# Mutations in a minibinder modelled against a bacterial glutaredoxin

The binder covered a surface of glutaredoxin from Gammaproteobacteria formed by a short, cysteine-containing loop, the helix that follows it, and a tryptophan on a neighbouring loop. All structures and binding effects described here were computed, and none came from experiment.

Target sequence: MITEPMTMANEETLILYLRNGCGYCHYVQDAIRKLGLTVEERNIWEDPAFEEELMSVTGRRVVPVLRAIDNEGASRWIPESRDIIEYLVSHHSAD

Starting binder, 72 residues: SPLERLARIVDAIWARIYEVKDTGDKEAYREALRLLDELKRELAKFGEDDEDTREFREQVRLFEDILNELAS

The predicted pose of the binder on its target:
């Protein structure tokens, strides 16, 4: 018999926009690893379509940016490494 | 480009740091030190006040702190 409460993972799809040599991106990647999350990475230096997407939404080519897509397909766009980490801890922590 | 080369060295150092944190791999630690030395040598080719490389010089200091902590 299972007596412990079920912890439901957030069903959001997570996408991290990043680039090579980005120290703040690595802080976010470290947080993702520590939380055990699966996150798609989109490198804006490797594919100009990713940079264009980021530019169209945020108006800047600044990384990191997290895109969280809920189960209804709506996107939340979270810039700034500190805010991204706070979002991940608050919404995707296994605790 | 020279900036892209610096950026790839930075990413390689982070990859080795992750390996050390995850497994304690001493070879990864030694490689991270070697890559940090390489990053410093490449940065020496730029002026110390070069705005394009300021972020990389800041990351050198960060890597020194991380690797000192991992050595203990």
């Amino acid at each position: 018999m299972i007596t412990e409460p079920m912890t439901m993972a957030n069903e959001e799809t997570l996408i991290l926009y990043l680039r090579n040599g980005c120290g703040y991106c690595h802080y976010v990647q470290d947080a993702i690893r520590k939380l055990g999350l699966t996150v798609e990475e989109r490198n804006i230096w490797e594919d100009p379509a990713f940079e264009e997407e980021l530019m169209s939404v945020t108006g800047r080519r600044v990384v990191p940016v997290l895109r969280a897509i809920d189960n209804e397909g709506a996107s939340r766009w979270i810039p700034e490494s500190r805010d991204i980490i706070e979002y991940l801890v608050s919404h995707h922590s296994a605790d | 480009s020279p900036l892209e080369r610096l950026a790839r060295i930075v990413d390689a150092i982070w990859a080795r740091i992750y390996e050390v944190k995850d497994t304690g791999d001493k070879e990864a630690y030694r490689e991270a030190l070697r890559l940090l030395d390489e990053l410093k040598r490449e940065l020496a080719k730029f002026g110390e006040d070069d705005e394009d490389t300021r972020e990389f010089r800041e990351q050198v200091r960060l890597f020194e702190d991380i690797l000192n902590e991992l050595a203990s």

The target's loops supplied Arg19, Asn20, Gly21, Cys22 and Trp45, and its helix supplied Gly23, His26, Tyr27, Asp30, Arg33 and Lys34. The binder met this surface with helices 1 and 3. Each variant was made from the baseline, the best design up to that point, and compared with it.

## A15P

Binder Ala15, in helix 1, had no lasting contact with the target. Predicted affinity rose with proline there, and this variant became the baseline. Pro15 made no steady contact either, so the interface did not explain the gain, which was unusual for a residue that tends to disrupt helices.

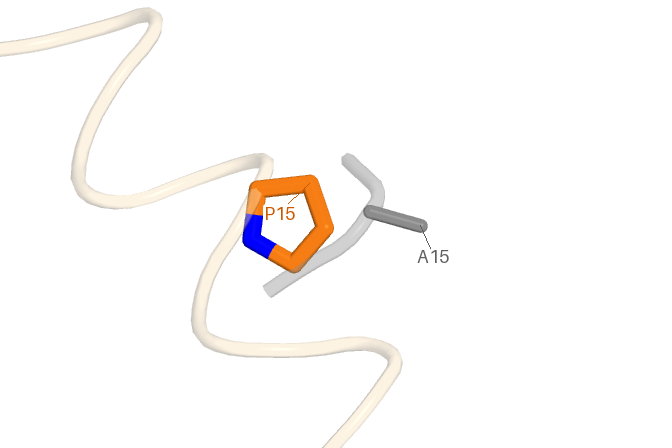
The A15P site, with no target residue near enough to draw; close-ups show the old side chain in gray, the new one in orange and target residues in blue. The close-ups each come from a single predicted structure, whose polar contacts are dashed; the description keeps to bonds found in a majority of the models.

## D11S and W14Y

In helix 1, binder Asp11 hydrogen-bonded to target Asn20, His26 and the Gly21 backbone, while Trp14 lay against target Gly23, His26 and Tyr27. The pair of mutations was predicted to weaken binding greatly. No reliable complex emerged. Serine's shorter reach and tyrosine's smaller ring could each have contributed.

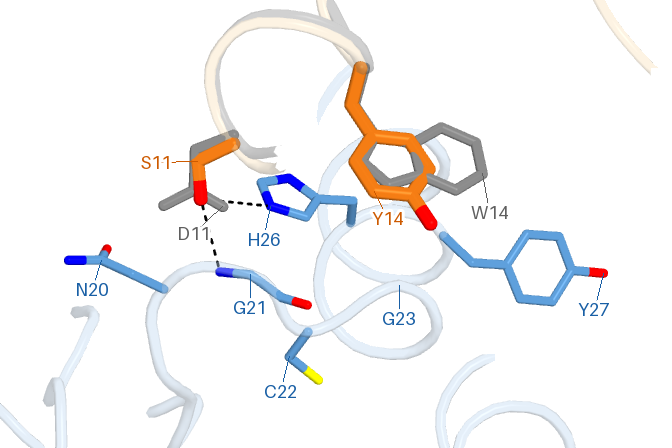
D11S and W14Y with target Asn20, Gly21, Cys22, Gly23, His26 and Tyr27.

## D11A and Y18Q

Binder Asp11 was replaced together with Tyr18, which lay further along helix 1, hydrogen-bonded to the target's His26 backbone and rested on Asp30. By the model, this variant was far less likely to bind. Its placement was uncertain. Alanine cannot form side-chain hydrogen bonds and glutamine has no ring, but the effects could not be separated.

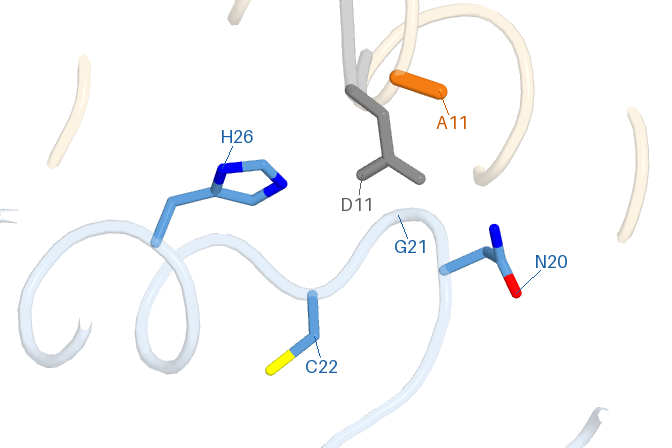
D11A with target Asn20, Gly21, Cys22 and His26.

## D11H

Histidine alone replaced the binder aspartate that linked target Asn20, Gly21 and His26. Predicted affinity fell sharply, and the binder could not be positioned with confidence. A bulkier, mostly neutral ring probably could not stand in for a compact carboxylate accepting hydrogen bonds from both loop and helix.

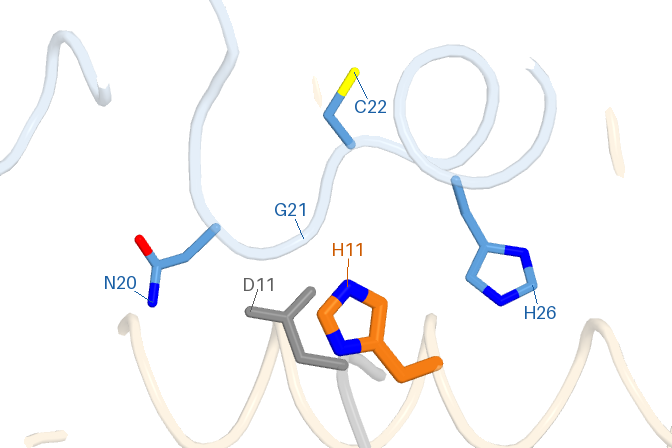
D11H with target Asn20, Gly21, Cys22 and His26.

## Y18R

Arginine replaced binder Tyr18, which touched target Asp30 and the His26 backbone. Predicted affinity was lower. Arg18 only grazed target His26, Asp30 and Arg33. Binder Gln59 gained a hydrogen bond to the target's Gly23 backbone, but Asp11 lost its bond to Asn20. The flexible side chain seemed to sit less well on this helix than a flat ring.

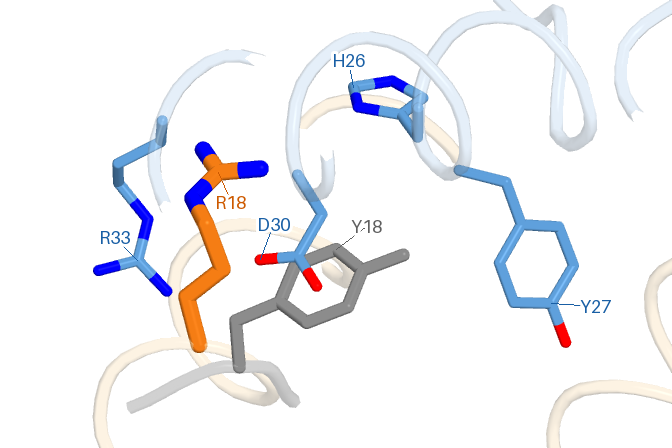
Y18R with target His26, Tyr27, Asp30 and Arg33.

## R8M

Binder Arg8, in helix 1, had no persistent target contact. Methionine in its place was predicted to weaken binding. Met8 also lacked such contacts, leaving no direct explanation, although arginine's charge may have mattered indirectly.

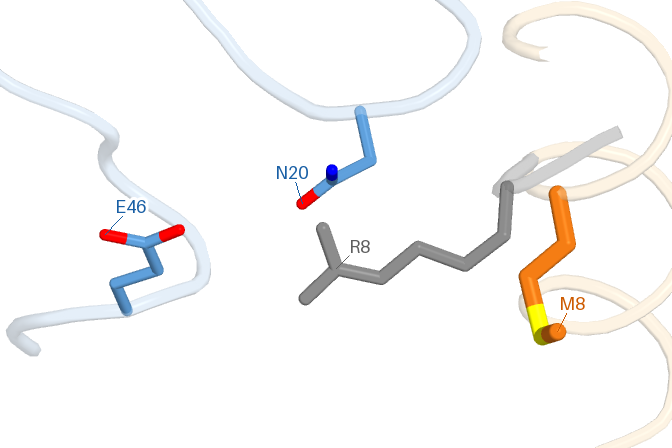
R8M with target Asn20 and Glu46.

## R8A

The same non-contacting binder arginine was shortened to alanine. The result was a much lower predicted affinity. Ala8 had no steady target contact, and binder Asp11 lost its hydrogen bond to target Asn20. Arg8 may have supported Asp11, about a helical turn away, with methionine a better partial substitute than alanine.

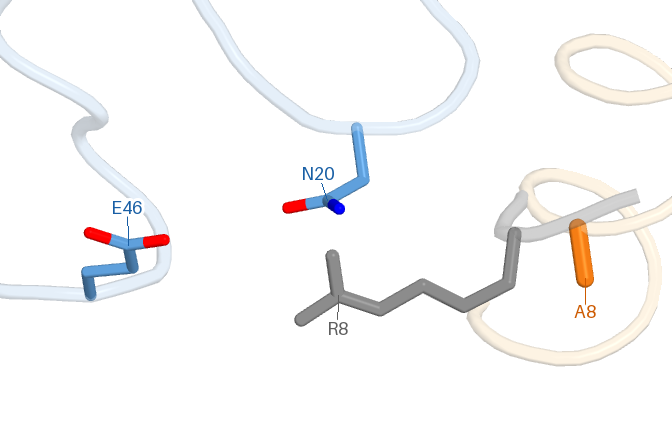
R8A with target Asn20 and Glu46.

## D22W

Binder Asp22, in helix 1, formed a salt bridge with target Arg33. Changing it to tryptophan made binding far less likely, by the model. No dependable arrangement was found. A large, uncharged ring presumably suited this charged edge of the site poorly.

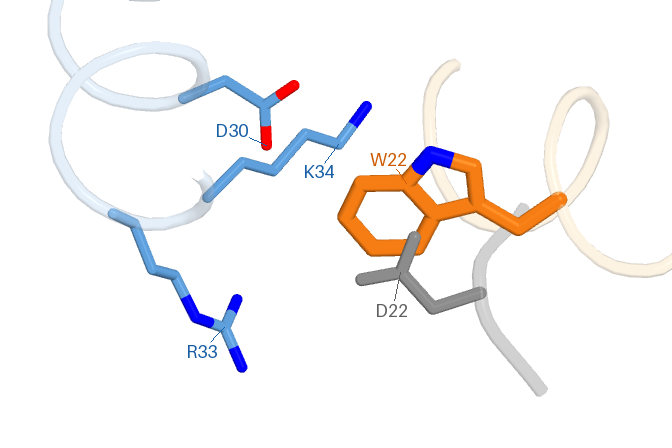
D22W with target Asp30, Arg33 and Lys34.

## L3I

Binder Leu3, near the start of helix 1, had no steady contact with the target. Isoleucine was predicted to strengthen binding greatly, and L3I joined A15P in the baseline.

Ile3 only brushed target Trp45. Elsewhere, binder Asp11 settled against target His26, and binder Asp22 paired with Lys34 while approaching the like-charged Asp30. Binder Trp14 lost contact with target Tyr27. These changes suggested that the branched side chain helped by reseating the helix more than through its own contact.

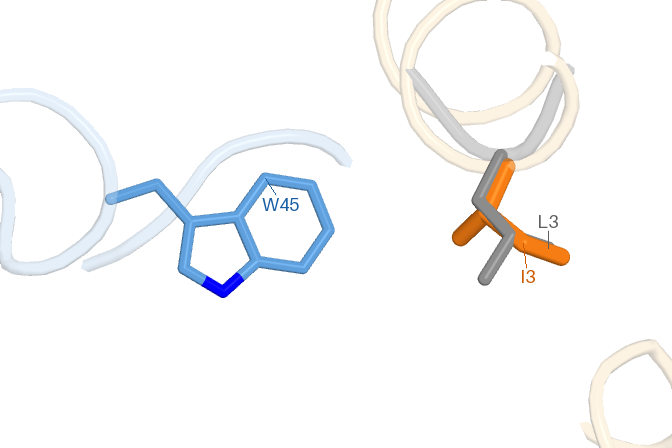
L3I with target Trp45.

## Y18L

Leucine replaced binder Tyr18, which in this baseline rested on target Asp30. Predicted affinity fell. Leu18 kept that contact, so the contacts alone did not account for the loss. Tyrosine's broad ring and polar tip may have suited the charged surface better.

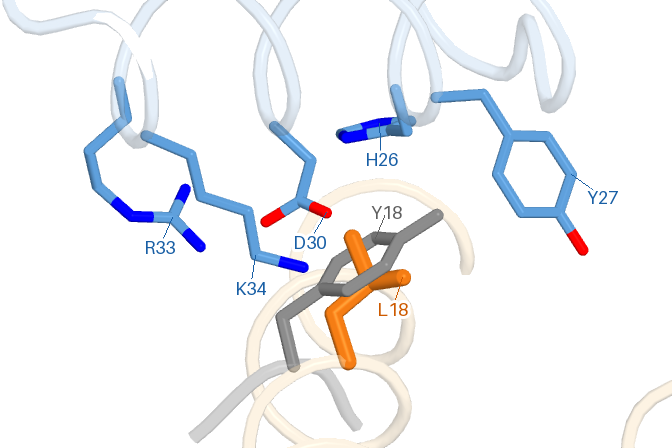
Y18L with target His26, Tyr27, Asp30, Arg33 and Lys34.

## D22G and Q59T

Binder Asp22 paired with target Lys34 and lay close to Asp30, while Gln59, in helix 3, hydrogen-bonded to the target's Gly21 backbone. With both mutated, predicted affinity was far lower. The model could not settle on a binding position. Glycine removed a charge and favours helices poorly, and threonine may have been too short to reach the loop; neither was tested alone.

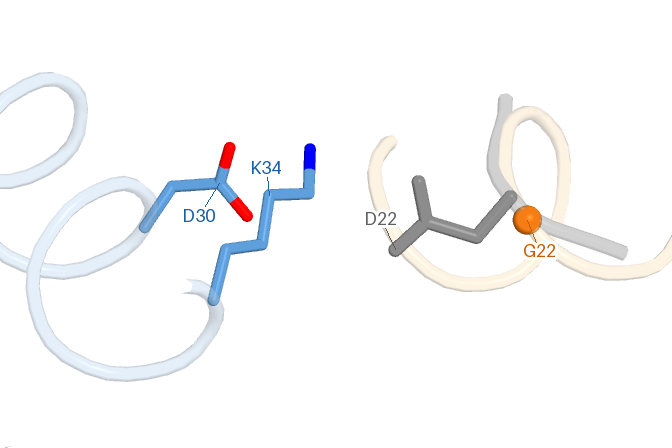
D22G with target Asp30 and Lys34, the variant being superimposed on the earlier design's pose.

## E55D

Binder Glu55, in helix 3, formed a salt bridge with target Arg19. Shortening it to aspartate was predicted to weaken binding. Asp55 made only marginal contact with target Arg19 and Gly21. Binder Trp14 regained target Tyr27, while Asp11 no longer nestled against His26. Because the charge was unchanged, the salt bridge appeared to need glutamate's extra methylene.

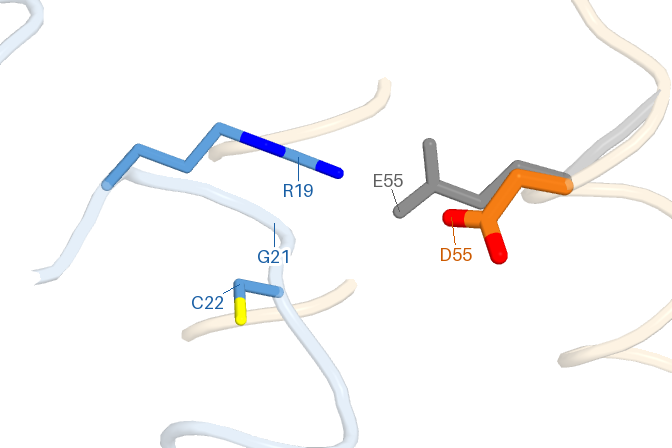
E55D with target Arg19, Gly21 and Cys22.

## A7Q and W14T

In helix 1, binder Ala7 sat against target Asn20 and Trp45, and Trp14 covered target Gly23 and His26. The model rated the double mutant much less likely to bind. It gave no trustworthy complex. Glutamine may have crowded the loops, threonine may have left the helix uncovered, or both.

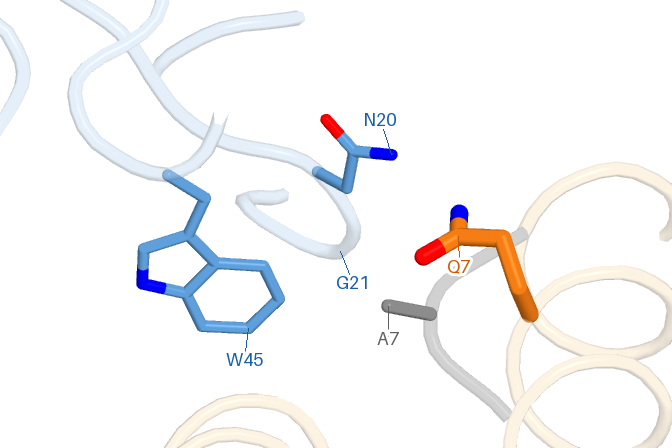
A7Q with target Asn20, Gly21 and Trp45.

## A7T

Threonine alone replaced the binder alanine next to target Asn20 and Trp45. Predicted affinity fell steeply, and the binder's position became uncertain. The space between these loops probably had little room for a branched side chain, even a small one.

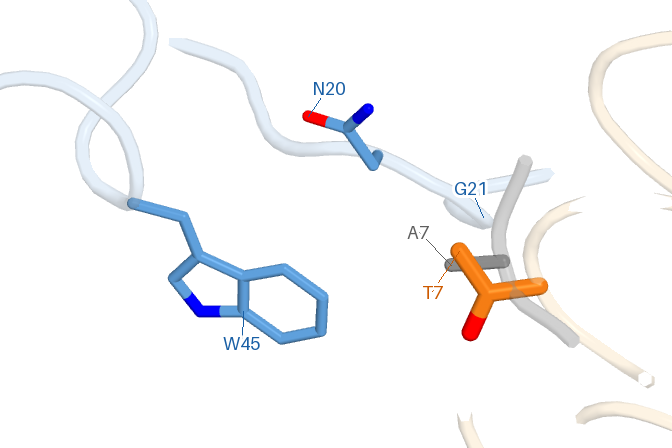
A7T with target Asn20, Gly21 and Trp45.

## K21L and L62M

Neither binder Lys21, in helix 1, nor Leu62, in helix 3, touched the target consistently. Predicted affinity was higher with both mutations, and they were carried into the baseline. The new residues also lacked steady target contacts. Altered packing within the binder was a possible cause, but neither mutation could be credited individually.

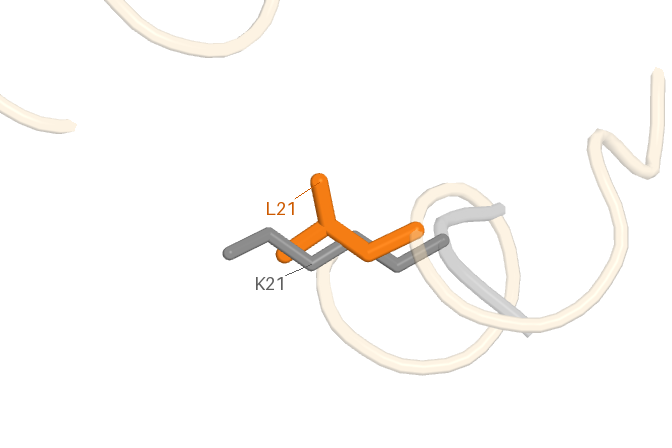
The K21L site, with no target residue close enough to be drawn.

## D11E and E55Q

Binder Asp11 bonded to target Asn20, Gly21 and His26, and Glu55 paired with target Arg19. These two conservative mutations together were predicted to weaken binding severely. No convincing complex was obtained. The longer acid may have overshot its partners, while glutamine could not form a salt bridge; their shares remained unknown.

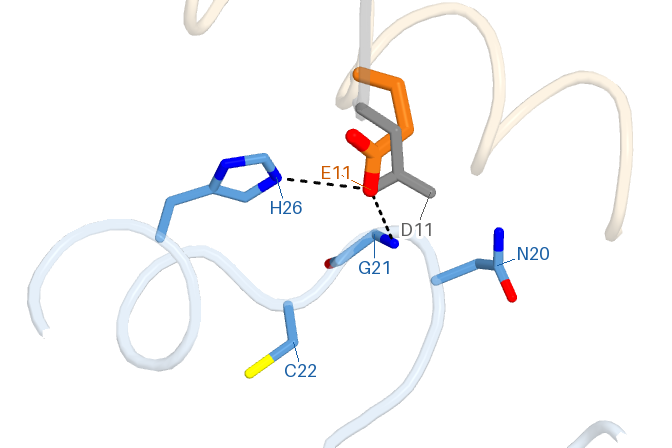
D11E with target Asn20, Gly21, Cys22 and His26.

## A7G and Y18R

Binder Ala7 touched target Asn20 and Trp45, and Tyr18 now lay on both His26 and Asp30. Replacing both led to a large fall in predicted affinity.

Gly7 made a backbone hydrogen bond with target Gly21. Arg18 bonded to the target's His26 backbone and formed a salt bridge with Asp30, but came near the like-charged Arg33. Binder Ile3 and Trp14 gained contact with target Trp45 and Tyr27, respectively, while Asp22 left Asp30 and lost its bridge to Lys34. The new bonds apparently did not offset the loss of the methyl group and the ring. Y18R alone had cost less, though on an earlier baseline.

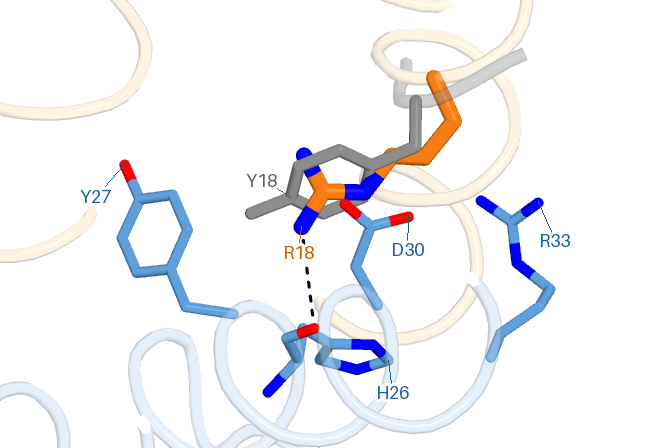
Y18R with target His26, Tyr27, Asp30 and Arg33.

## E4R and Y18D

Binder Glu4, in helix 1, leaned on target Trp45, and Tyr18 covered His26 and Asp30. This variant had a much lower predicted affinity. Arg4 still touched Trp45. Asp18 hydrogen-bonded to target His26, but binder Asp11 lost its hold on that histidine. Binder Trp14 and Met62 gained contact with target Tyr27, and Asp22 moved away from Asp30. The new carboxylate may have competed with Asp11 for His26 and been repelled by target Asp30.

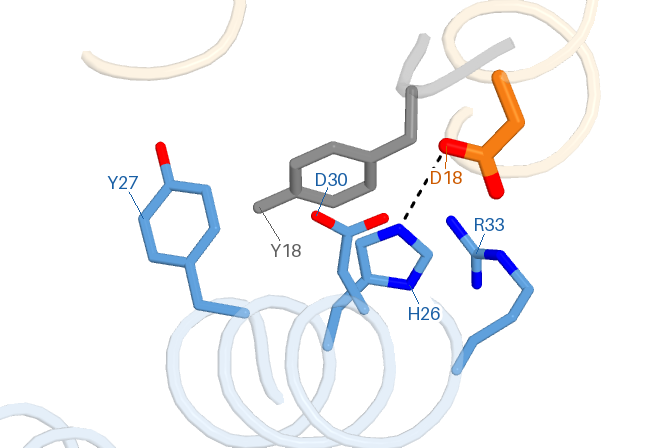
Y18D with target His26, Tyr27, Asp30 and Arg33.

## E4R and Y18L

Binder Glu4, beside target Trp45, again became arginine, while leucine replaced the tyrosine over His26 and Asp30. By the model, binding became less likely. Arg4 kept its Trp45 contact, Leu18 reached only Asp30, and binder Trp14 gained target Tyr27. Since the preceding variant shared E4R and fared worse, leucine was better tolerated than aspartate at position 18. The effect of E4R itself was unresolved.

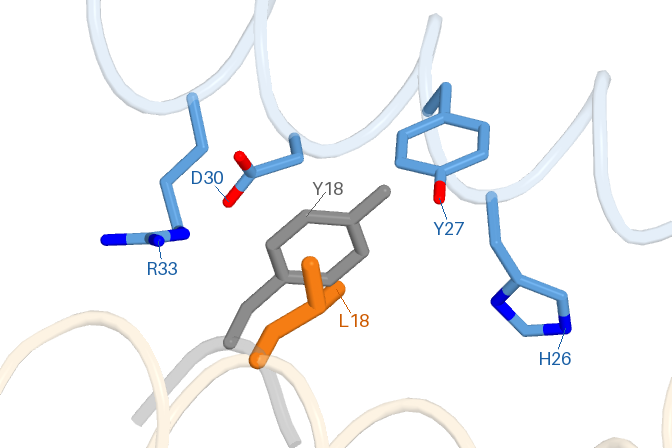
Y18L with target His26, Tyr27, Asp30 and Arg33.

## The best design and what the target favoured

The best design carried L3I, A15P, K21L and L62M. Its interface was modelled confidently, and its predicted affinity was far higher than that of the starting binder.

Final sequence: SPIERLARIVDAIWPRIYEVLDTGDKEAYREALRLLDELKRELAKFGEDDEDTREFREQVRMFEDILNELAS

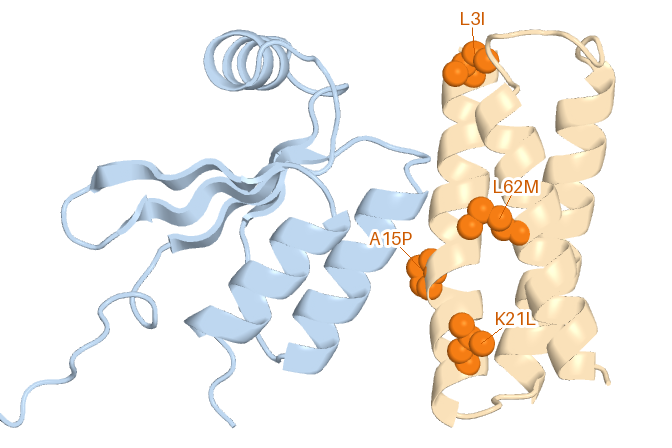
The final complex, with the target in pale blue, the binder in pale orange and the side chains that differ from the start as orange spheres.

All retained mutations lay at positions with little or no direct target contact. Such positions also brought losses, as replacing binder Arg8 showed.

At the centre of the interface, the predictions favoured aspartate at binder position 11, bonding to target Asn20, Gly21 and His26, and alanine at position 7, fitted against Asn20 and Trp45. Along the target's helix, they favoured tyrosine at binder position 18 over His26 and Asp30. At the edges, they favoured acids: binder Asp22 facing target Arg33 and Lys34, and Glu55 with enough length to reach Arg19.

Binder Trp14 covered target Gly23 and His26, Val10 and Gln59 met Gly21, and Glu4 touched Trp45, but none was mutated alone, so their individual importance remained open. The predictions argued against added bulk at binder positions 7, 11 and 22, against shortening Glu55 or removing Arg8, and against exchanging the ring at position 18 for a charged or aliphatic side chain.